The surface this binder covers is a long, largely hydrophobic stretch of helices, dotted with polar and charged side chains, on a histidine-containing phosphotransfer protein from the legume family, Fabaceae. The binder is a 63-residue helical miniprotein. Every structure and effect described here is a model's prediction, untested by experiment.

Target sequence: MDVIQLQRKMQEHQTALIREGFLDDQFKQLQKLQDESSPDFVIEVVTMYFDDSENLLKGMARTLEQAPVDFKQVDAYVHQYKGSSASVGAARVKSVCIAFRNFCEAQNLEG

Starting binder: MSTFEEALKELKEEQAALAYGLGETAVAIYFKNNPEIAKSLTPEEKQEVIEEYGRKVYERFRQ

In silico complex, binder last:
Amino acid sequence: MDVIQLQRKMQEHQTALIREGFLDDQFKQLQKLQDESSPDFVIEVVTMYFDDSENLLKGMARTLEQAPVDFKQVDAYVHQYKGSSASVGAARVKSVCIAFRNFCEAQNLEG
Amino acid sequence: MSTFEEALKELKEEQAALAYGLGETAVAIYFKNNPEIAKSLTPEEKQEVIEEYGRKVYERFRQ
């Protein structure tokens, strides 16, 4: 794949993700932070986001399986997940996190 | 399925869908910004790396 073909593939994927709402403009801002002194910044941040997301999802699953469920702990995981998603521009994941936090808030007010 | 179980499932599904496309995009950006590495690979090899990364990340979140 030559440079022109690689640029086209990258643009097609990014355009589709933005059109579907998976990414917002924060991802473009992230790309602008990549420079000569940090040439791998985007892939490093994205890889870290995937690792963090996996750990947060596992933590949430474990906490929800406990009896009783510690909904403050679930909310803490989801809050962190929302923050990391916002940082990379993962708009749809962020929206689901917001909805999840509303469920946690309602449960915490009940008890 | 409880409300929280459904919400967790939806979160995993959204993450998996994002991960596939974002993973491919991130590798493509990596090759763009590391031309010496990109030049050492054939077009087919670069395509395979991009697609493999996307599949692997997708599978991390589809379990």
């Amino acid at each position: 794949m030559d440079v022109i073909q690689l640029q086209r593939k990258m643009q097609e994927h990014q355009t589709a993700l933005i059109r579907e709402g998976f990414l917002d403009d924060q991802f473009k801002q992230l790309q602008k932070l990549q420079d000569e002194s940090s040439p791998d910044f985007v892939i490093e941040v994205v890889t870290m986001y995937f690792d963090d997301s996996e750990n947060l999802l596992k933590g949430m699953a474990r906490t929800l399986e406990q009896a009783p469920v510690d909904f403050k702990q679930v909310d803490a995981y989801v809050h962190q997940y929302k923050g990391s998603s916002a940082s990379v521009g993962a708009a749809r994941v962020k929206s689901v996190c917001i909805a999840f936090r509303n469920f946690c808030e309602a449960q915490n007010l009940e008890g | 399925m409880s409300t929280f179980e459904e919400a967790l499932k939806e979160l995993k599904e959204e993450q998996a869908a994002l991960a596939y496309g974002l993973g491919e995009t991130a590798v493509a950006i990596y090759f763009k910004n590391n031309p010496e590495i990109a030049k050492s690979l054939t077009p087919e090899e670069k395509q395979e790396v991009i697609e493999e990364y996307g599949r692997k990340v997708y599978e991390r979140f589809r379990q």

The binder's long first helix lies along this surface, with its third helix alongside. Each design makes swaps in the running best, which is initially the starting binder.

The first design combines L18I, L22D, A26S and F31I, and modelling places it far below the running best. No reliable pose emerges. Binder Leu18 and Leu22 originally share a hydrophobic patch around target Leu23. Burying aspartate there is probably costly, though any of the swaps could contribute.

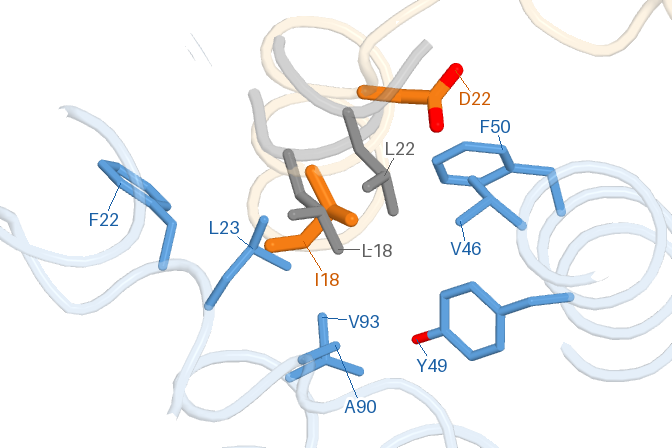
L18I and L22D near target Phe22, Leu23 and Phe50, with old side chains gray, new ones orange and target residues blue. Here and below, any dashes link polar atoms that lie close in one sampled model; the discussion ignores those that don't recur across predictions.

It would seem that I29Q and R60Y leave predicted affinity much lower. Binder Ile29 touches target Met10, Phe27, Gln31 and Val42, whereas polar glutamine keeps only Met10. On the third helix, tyrosine gives up Arg60's salt bridges to target Asp51 and Glu54. Either loss could matter.

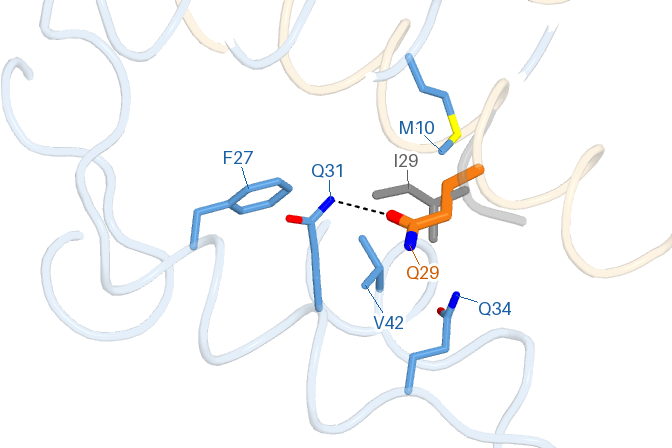
I29Q with target Met10, Phe27, Gln31 and Val42.

The A7W, L8F, L22I, G23N variant is predicted to bind much more weakly than the running best. Binder Ile22 keeps leucine's partners, and Asn23 makes no lasting contact. Trp7 and Phe8 reach new target residues, but neighbouring Phe4 loses target Leu64 and Cys104, suggesting that the added bulk crowds this end of the helix.

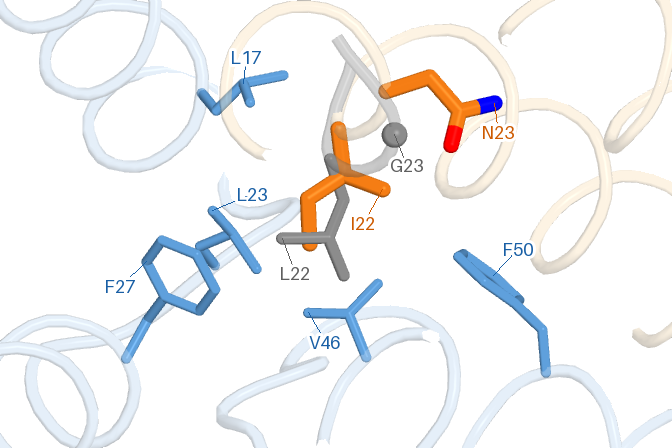
L22I and G23N with target Leu23, Phe27, Val46 and Phe50.

Next the binder is altered by L8N, A19P, I50S and R60Q. Its modelled grip loosens greatly, and its placement becomes uncertain. Asparagine replaces a leucine resting on target Met60 and Ala61, while proline, lacking a backbone NH, may distort the main binding helix.

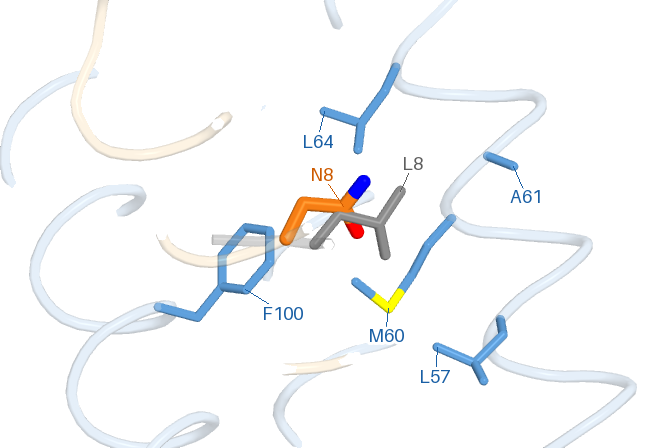
L8N with target Leu57, Met60, Ala61 and Leu64.

With E14M and Y53R in place, the binder falls far short of the running best in the predictions. Met14 touches target Arg92, Val93 and Val96 but cannot form glutamate's salt bridge with Arg92. Binder Arg53 keeps the hydrogen bond to target Thr47 but loses tyrosine's contact with Phe50. The new hydrophobic contacts apparently cannot repay these losses.

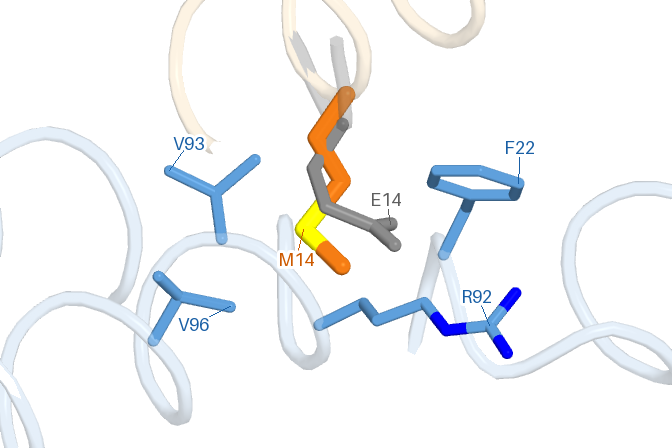
E14M with target Arg92, Val93 and Val96.

Modelling puts F4K, E14F, Q15I and P43E far below the running best. The binder adopts a different pose. Lys4 abandons the hydrophobic cluster around target Phe100 and Phe103 that held Phe4. Binder Phe14 and Ile15 move into that region, away from their predecessors' polar partners, target Arg92, Tyr49 and Tyr81.

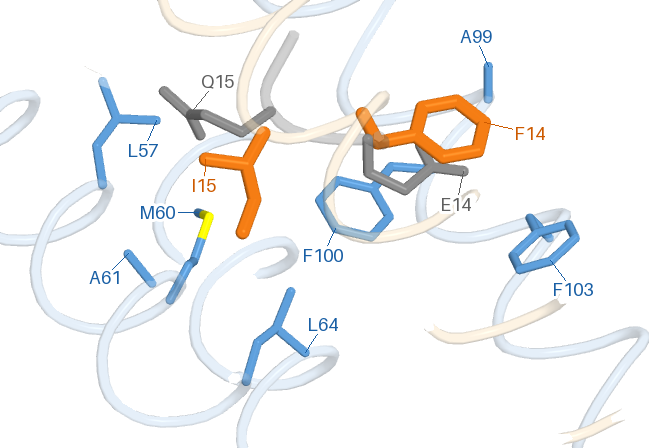
Q15I and E14F near target Met60, Phe100 and Phe103, with the old binder laid onto the new pose.

Q15N and R60Q appear to lower predicted affinity. Binder Asn15 retains the hydrogen bonds to target Tyr49 and Tyr81 and adds Ser53. However, Gln60 reduces the salt bridges with target Asp51 and Glu54 to neutral hydrogen bonds, and binder Glu14 loses its bridge to Arg92. Weaker charge pairing may outweigh the added bond.

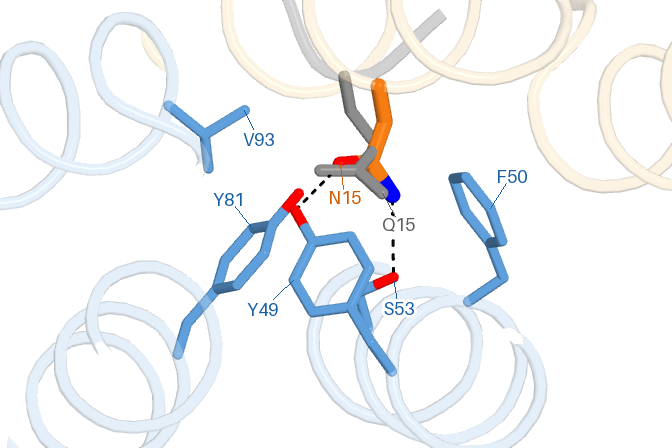
Q15N with target Tyr49, Ser53 and Tyr81.

The E6K, K32V variant is a stronger predicted binder and becomes the running best. Binder position 6 has no persistent target contact before or after. Lys32 lay against target Met10, while valine settles against Leu6 and Gln7. A compact nonpolar side chain may suit this spot, although the charge reversal could also help.

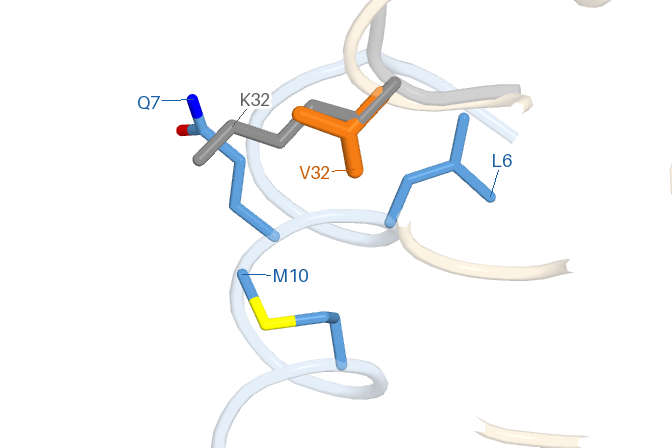
K32V with target Leu6, Gln7 and Met10.

The binder then receives A7L, Q15M, A26L and K46R. Its computed grip tightens, and all four swaps carry forward into a new running best. Met15 trades glutamine's hydrogen bonds for packing against target Tyr49, Phe50, Ser53 and Val93. The leucines keep the alanines' partners, target Phe100 and Phe103 for position 7 and Ile43 and Val46 for position 26. Binder Arg46 adds target Met1 to Leu6. Fuller hydrophobic packing is a plausible shared cause.

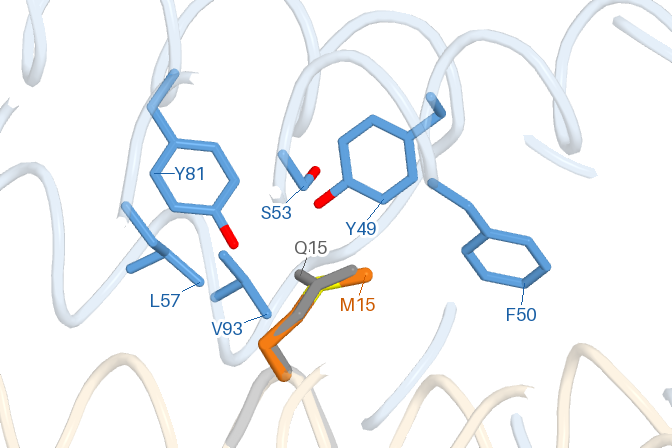
Q15M with target Tyr49, Phe50, Ser53 and Val93.

With L11M, E14R, L22N and E24D in place, the binder is predicted to underperform by a wide margin, and no dependable complex forms. Arg14 would bring a like charge toward target Arg92, and Asn22 would put an amide where leucine meets target Phe27, Val46 and Phe50. Both are plausible liabilities.

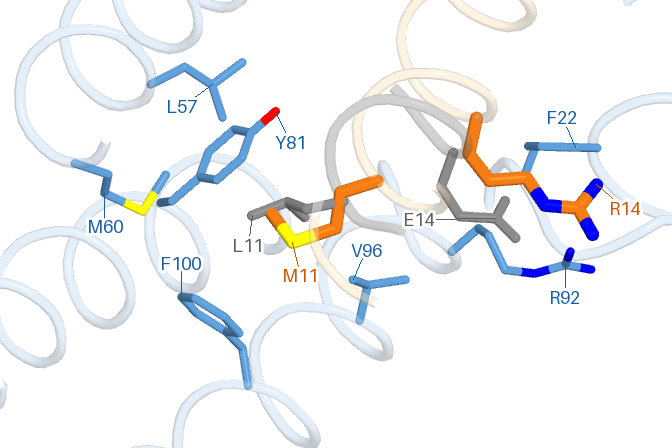
L11M and E14R with target Leu57, Tyr81, Arg92 and Val96.

Modelling ranks L7F, L26M, I50W and F61D far below the running best. Binder Phe7 and Met26 keep their predecessors' partners, and Trp50 finds none. Asp61 loses the ring's contacts with target Phe50, Ser53, Glu54 and Leu57, and may be repelled by Glu54. Binder Met15 also loses most of its packing.

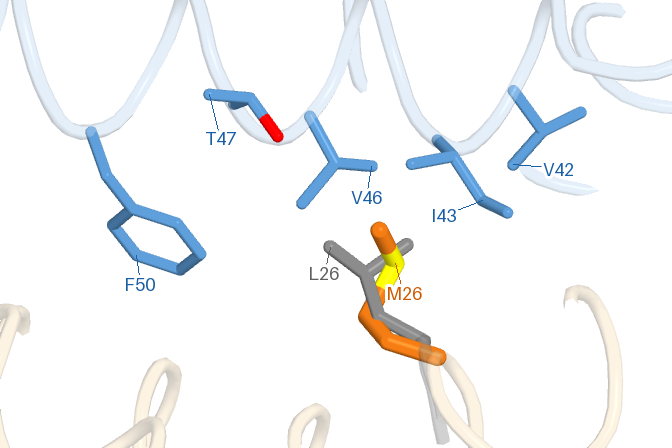
L26M with target Ile43 and Val46.

It would seem that A28F and R60Y leave predicted affinity about where it was, so the running best stays. Binder Phe28 extends alanine's contact with target Met10 to Lys9 and His13, while Tyr60 exchanges the salt bridges for a hydrogen bond to target Glu54. The effects may cancel, but tolerance of R60Y here casts suspicion on I29Q in their earlier pairing.

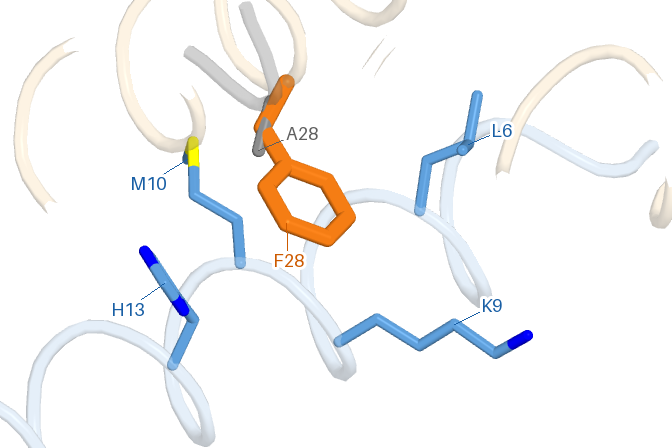
A28F with target Lys9, Met10 and His13.

The F4T, A28G variant is predicted to bind about as well as the running best. Binder Thr4 retains target Leu64, Phe71 and Phe103 but loses Phe100, Cys104 and Gln107, and Gly28 only grazes target Met10. The contacts do not explain why this costs so little.

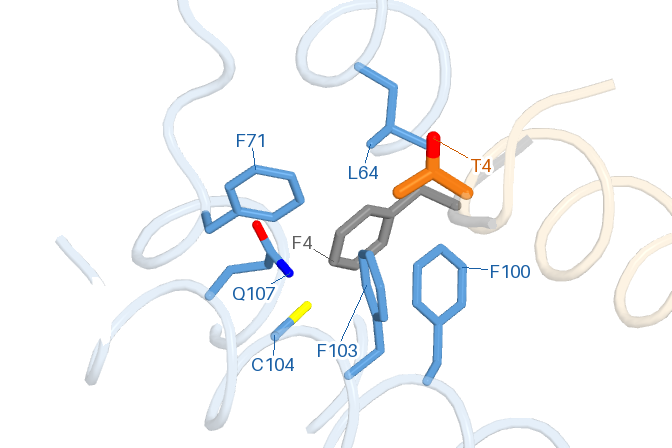
F4T with target Leu64, Phe71, Phe100 and Phe103.

Altered by T3M and E10I, the binder keeps roughly the same modelled grip. Position 3 still meets target Phe103, and position 10 still meets target Val96. Extra hydrophobicity seems to add little when it reaches no new partner.

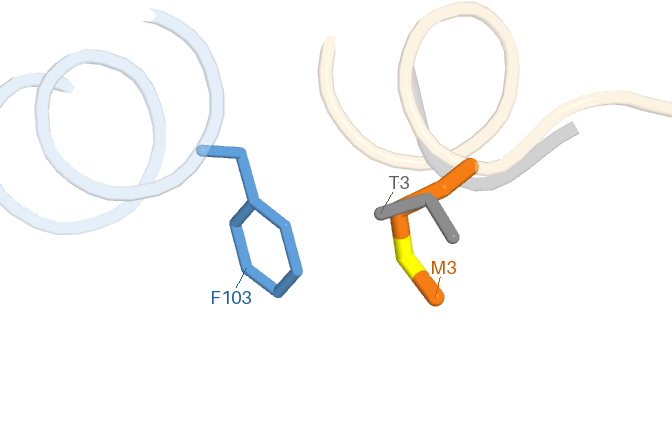
T3M with target Phe103.

With L7A, L26Y, I29L and Q47R in place, the binder underperforms the running best in the model. Positions 7, 26 and 29 keep their partners, but alanine offers less surface to target Phe100 and Phe103, and tyrosine may fit Ile43 and Val46 less well. Binder Arg47 loses glutamine's hydrogen bond to target Lys9, whose charge it shares.

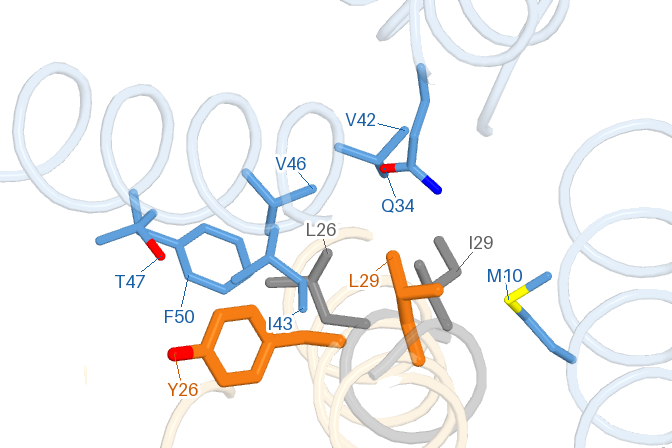
I29L and L26Y with target Met10, Val42, Ile43 and Val46.

Modelling places L26I and F61I about level with the running best. Binder Ile26 preserves the contacts with target Ile43 and Val46, while Ile61 touches only target Glu54. The ring thus looks dispensable, hinting that the earlier design with Asp61 suffered from the charge or from its other swaps.

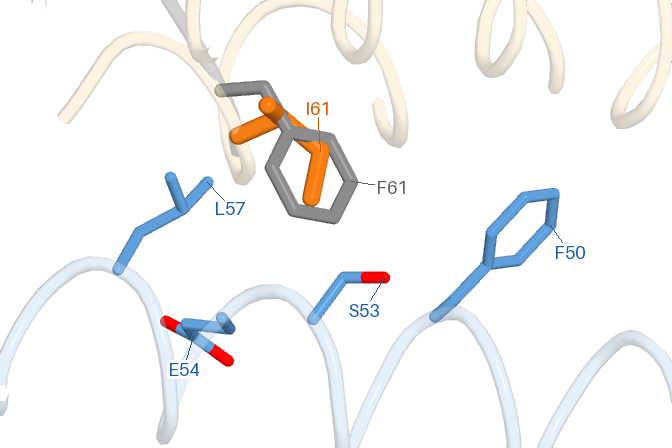
F61I with target Phe50, Ser53, Glu54 and Leu57.

L11I, P35Y, I50A and R60H seem to leave predicted affinity little changed. Binder Ile11 loses target Met60 but keeps Leu57, Tyr81, Val96 and Phe100. Tyr35 gains contacts at the target's N-terminus, Ala50 sheds only glancing ones, and His60 replaces the salt bridges with a hydrogen bond to target Glu54. Gains and losses may balance.

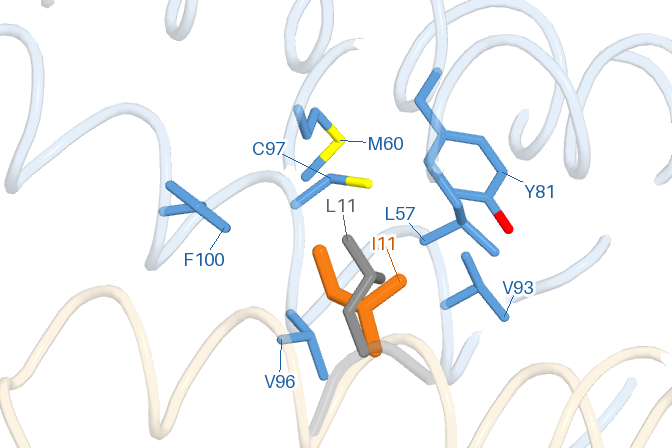
L11I with target Leu57, Met60, Tyr81, Val96 and Phe100.

The F4M, M15V, K39W, R46L variant is a far weaker predicted binder than the running best. Met4 still occupies the cluster around target Phe100, and Trp39, like lysine, only brushes target Met1. Short binder Val15 scarcely reaches the pocket methionine filled, and Leu46 loses most of arginine's contact with target Met1 and Leu6. These gaps are the likeliest causes.

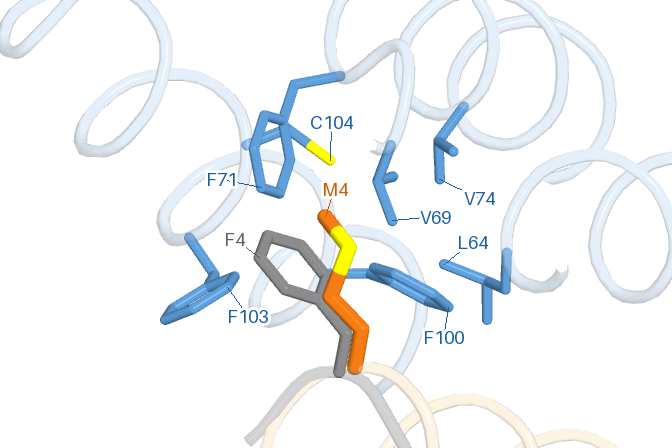
F4M with target Leu64, Phe71, Phe100 and Phe103.

The binder is altered by L11I and A28W, and its computed grip stays about the same. Ile11 exchanges target Met60 for Cys97. Trp28 spreads from target Met10 to Met1, Leu6, Lys9 and His13, but binder Glu24 and Thr25 lose His13, so the ring may partly replace existing contacts.

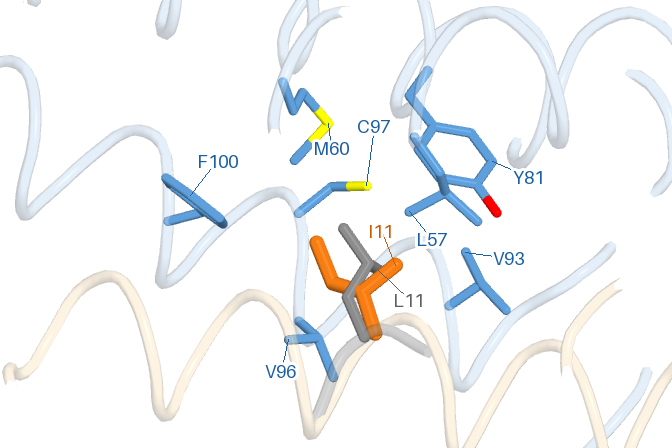
L11I with target Leu57, Val96, Cys97 and Phe100.

The best design overall carries E6K, A7L, Q15M, A26L, K32V and K46R. It is predicted to bind better than the start, with a confidently modelled interface.

Final binder: MSTFEKLLKELKEEMAALAYGLGETLVAIYFVNNPEIAKSLTPEERQEVIEEYGRKVYERFRQ

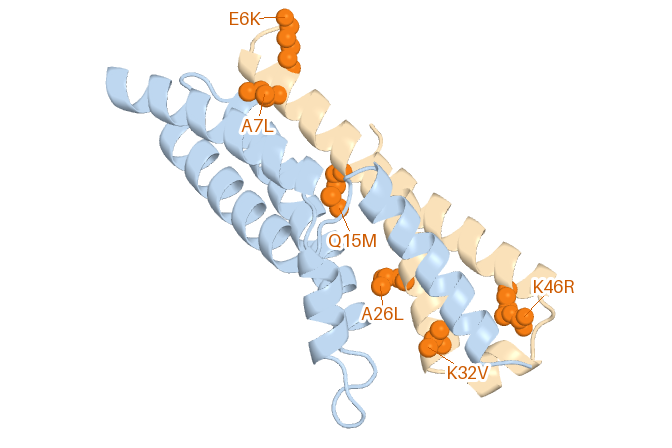
The final complex, with the target pale blue, the binder pale orange and side chains that differ from the start as orange spheres.

The predictions favor a continuous hydrophobic face on the binder's first helix, though grouped swaps make each position's preference an inference. Leucines at 7 and 8 cover the region around target Phe100 and Met60, and leucine or isoleucine serves at 11. Position 15 appears to need methionine's reach toward target Tyr49 and Phe50. Leu18, Leu22, leucine or isoleucine at 26, Ile29 and Val32 continue the face toward target Leu6.

Among polar contacts, the predictions favor binder Glu14 opposite target Arg92, with Gln47 near target Lys9. Binder Arg60 pairs with target Asp51 and Glu54, though tyrosine and histidine appear tolerable. Positions 3, 10 and 28 seem permissive, and 4 and 61 accept some smaller side chains. The predictions argue against polar residues at 8, 22 and 29, large rings at 7, a short side chain at 15, proline within the main helix, and like charges facing target Arg92 or Glu54.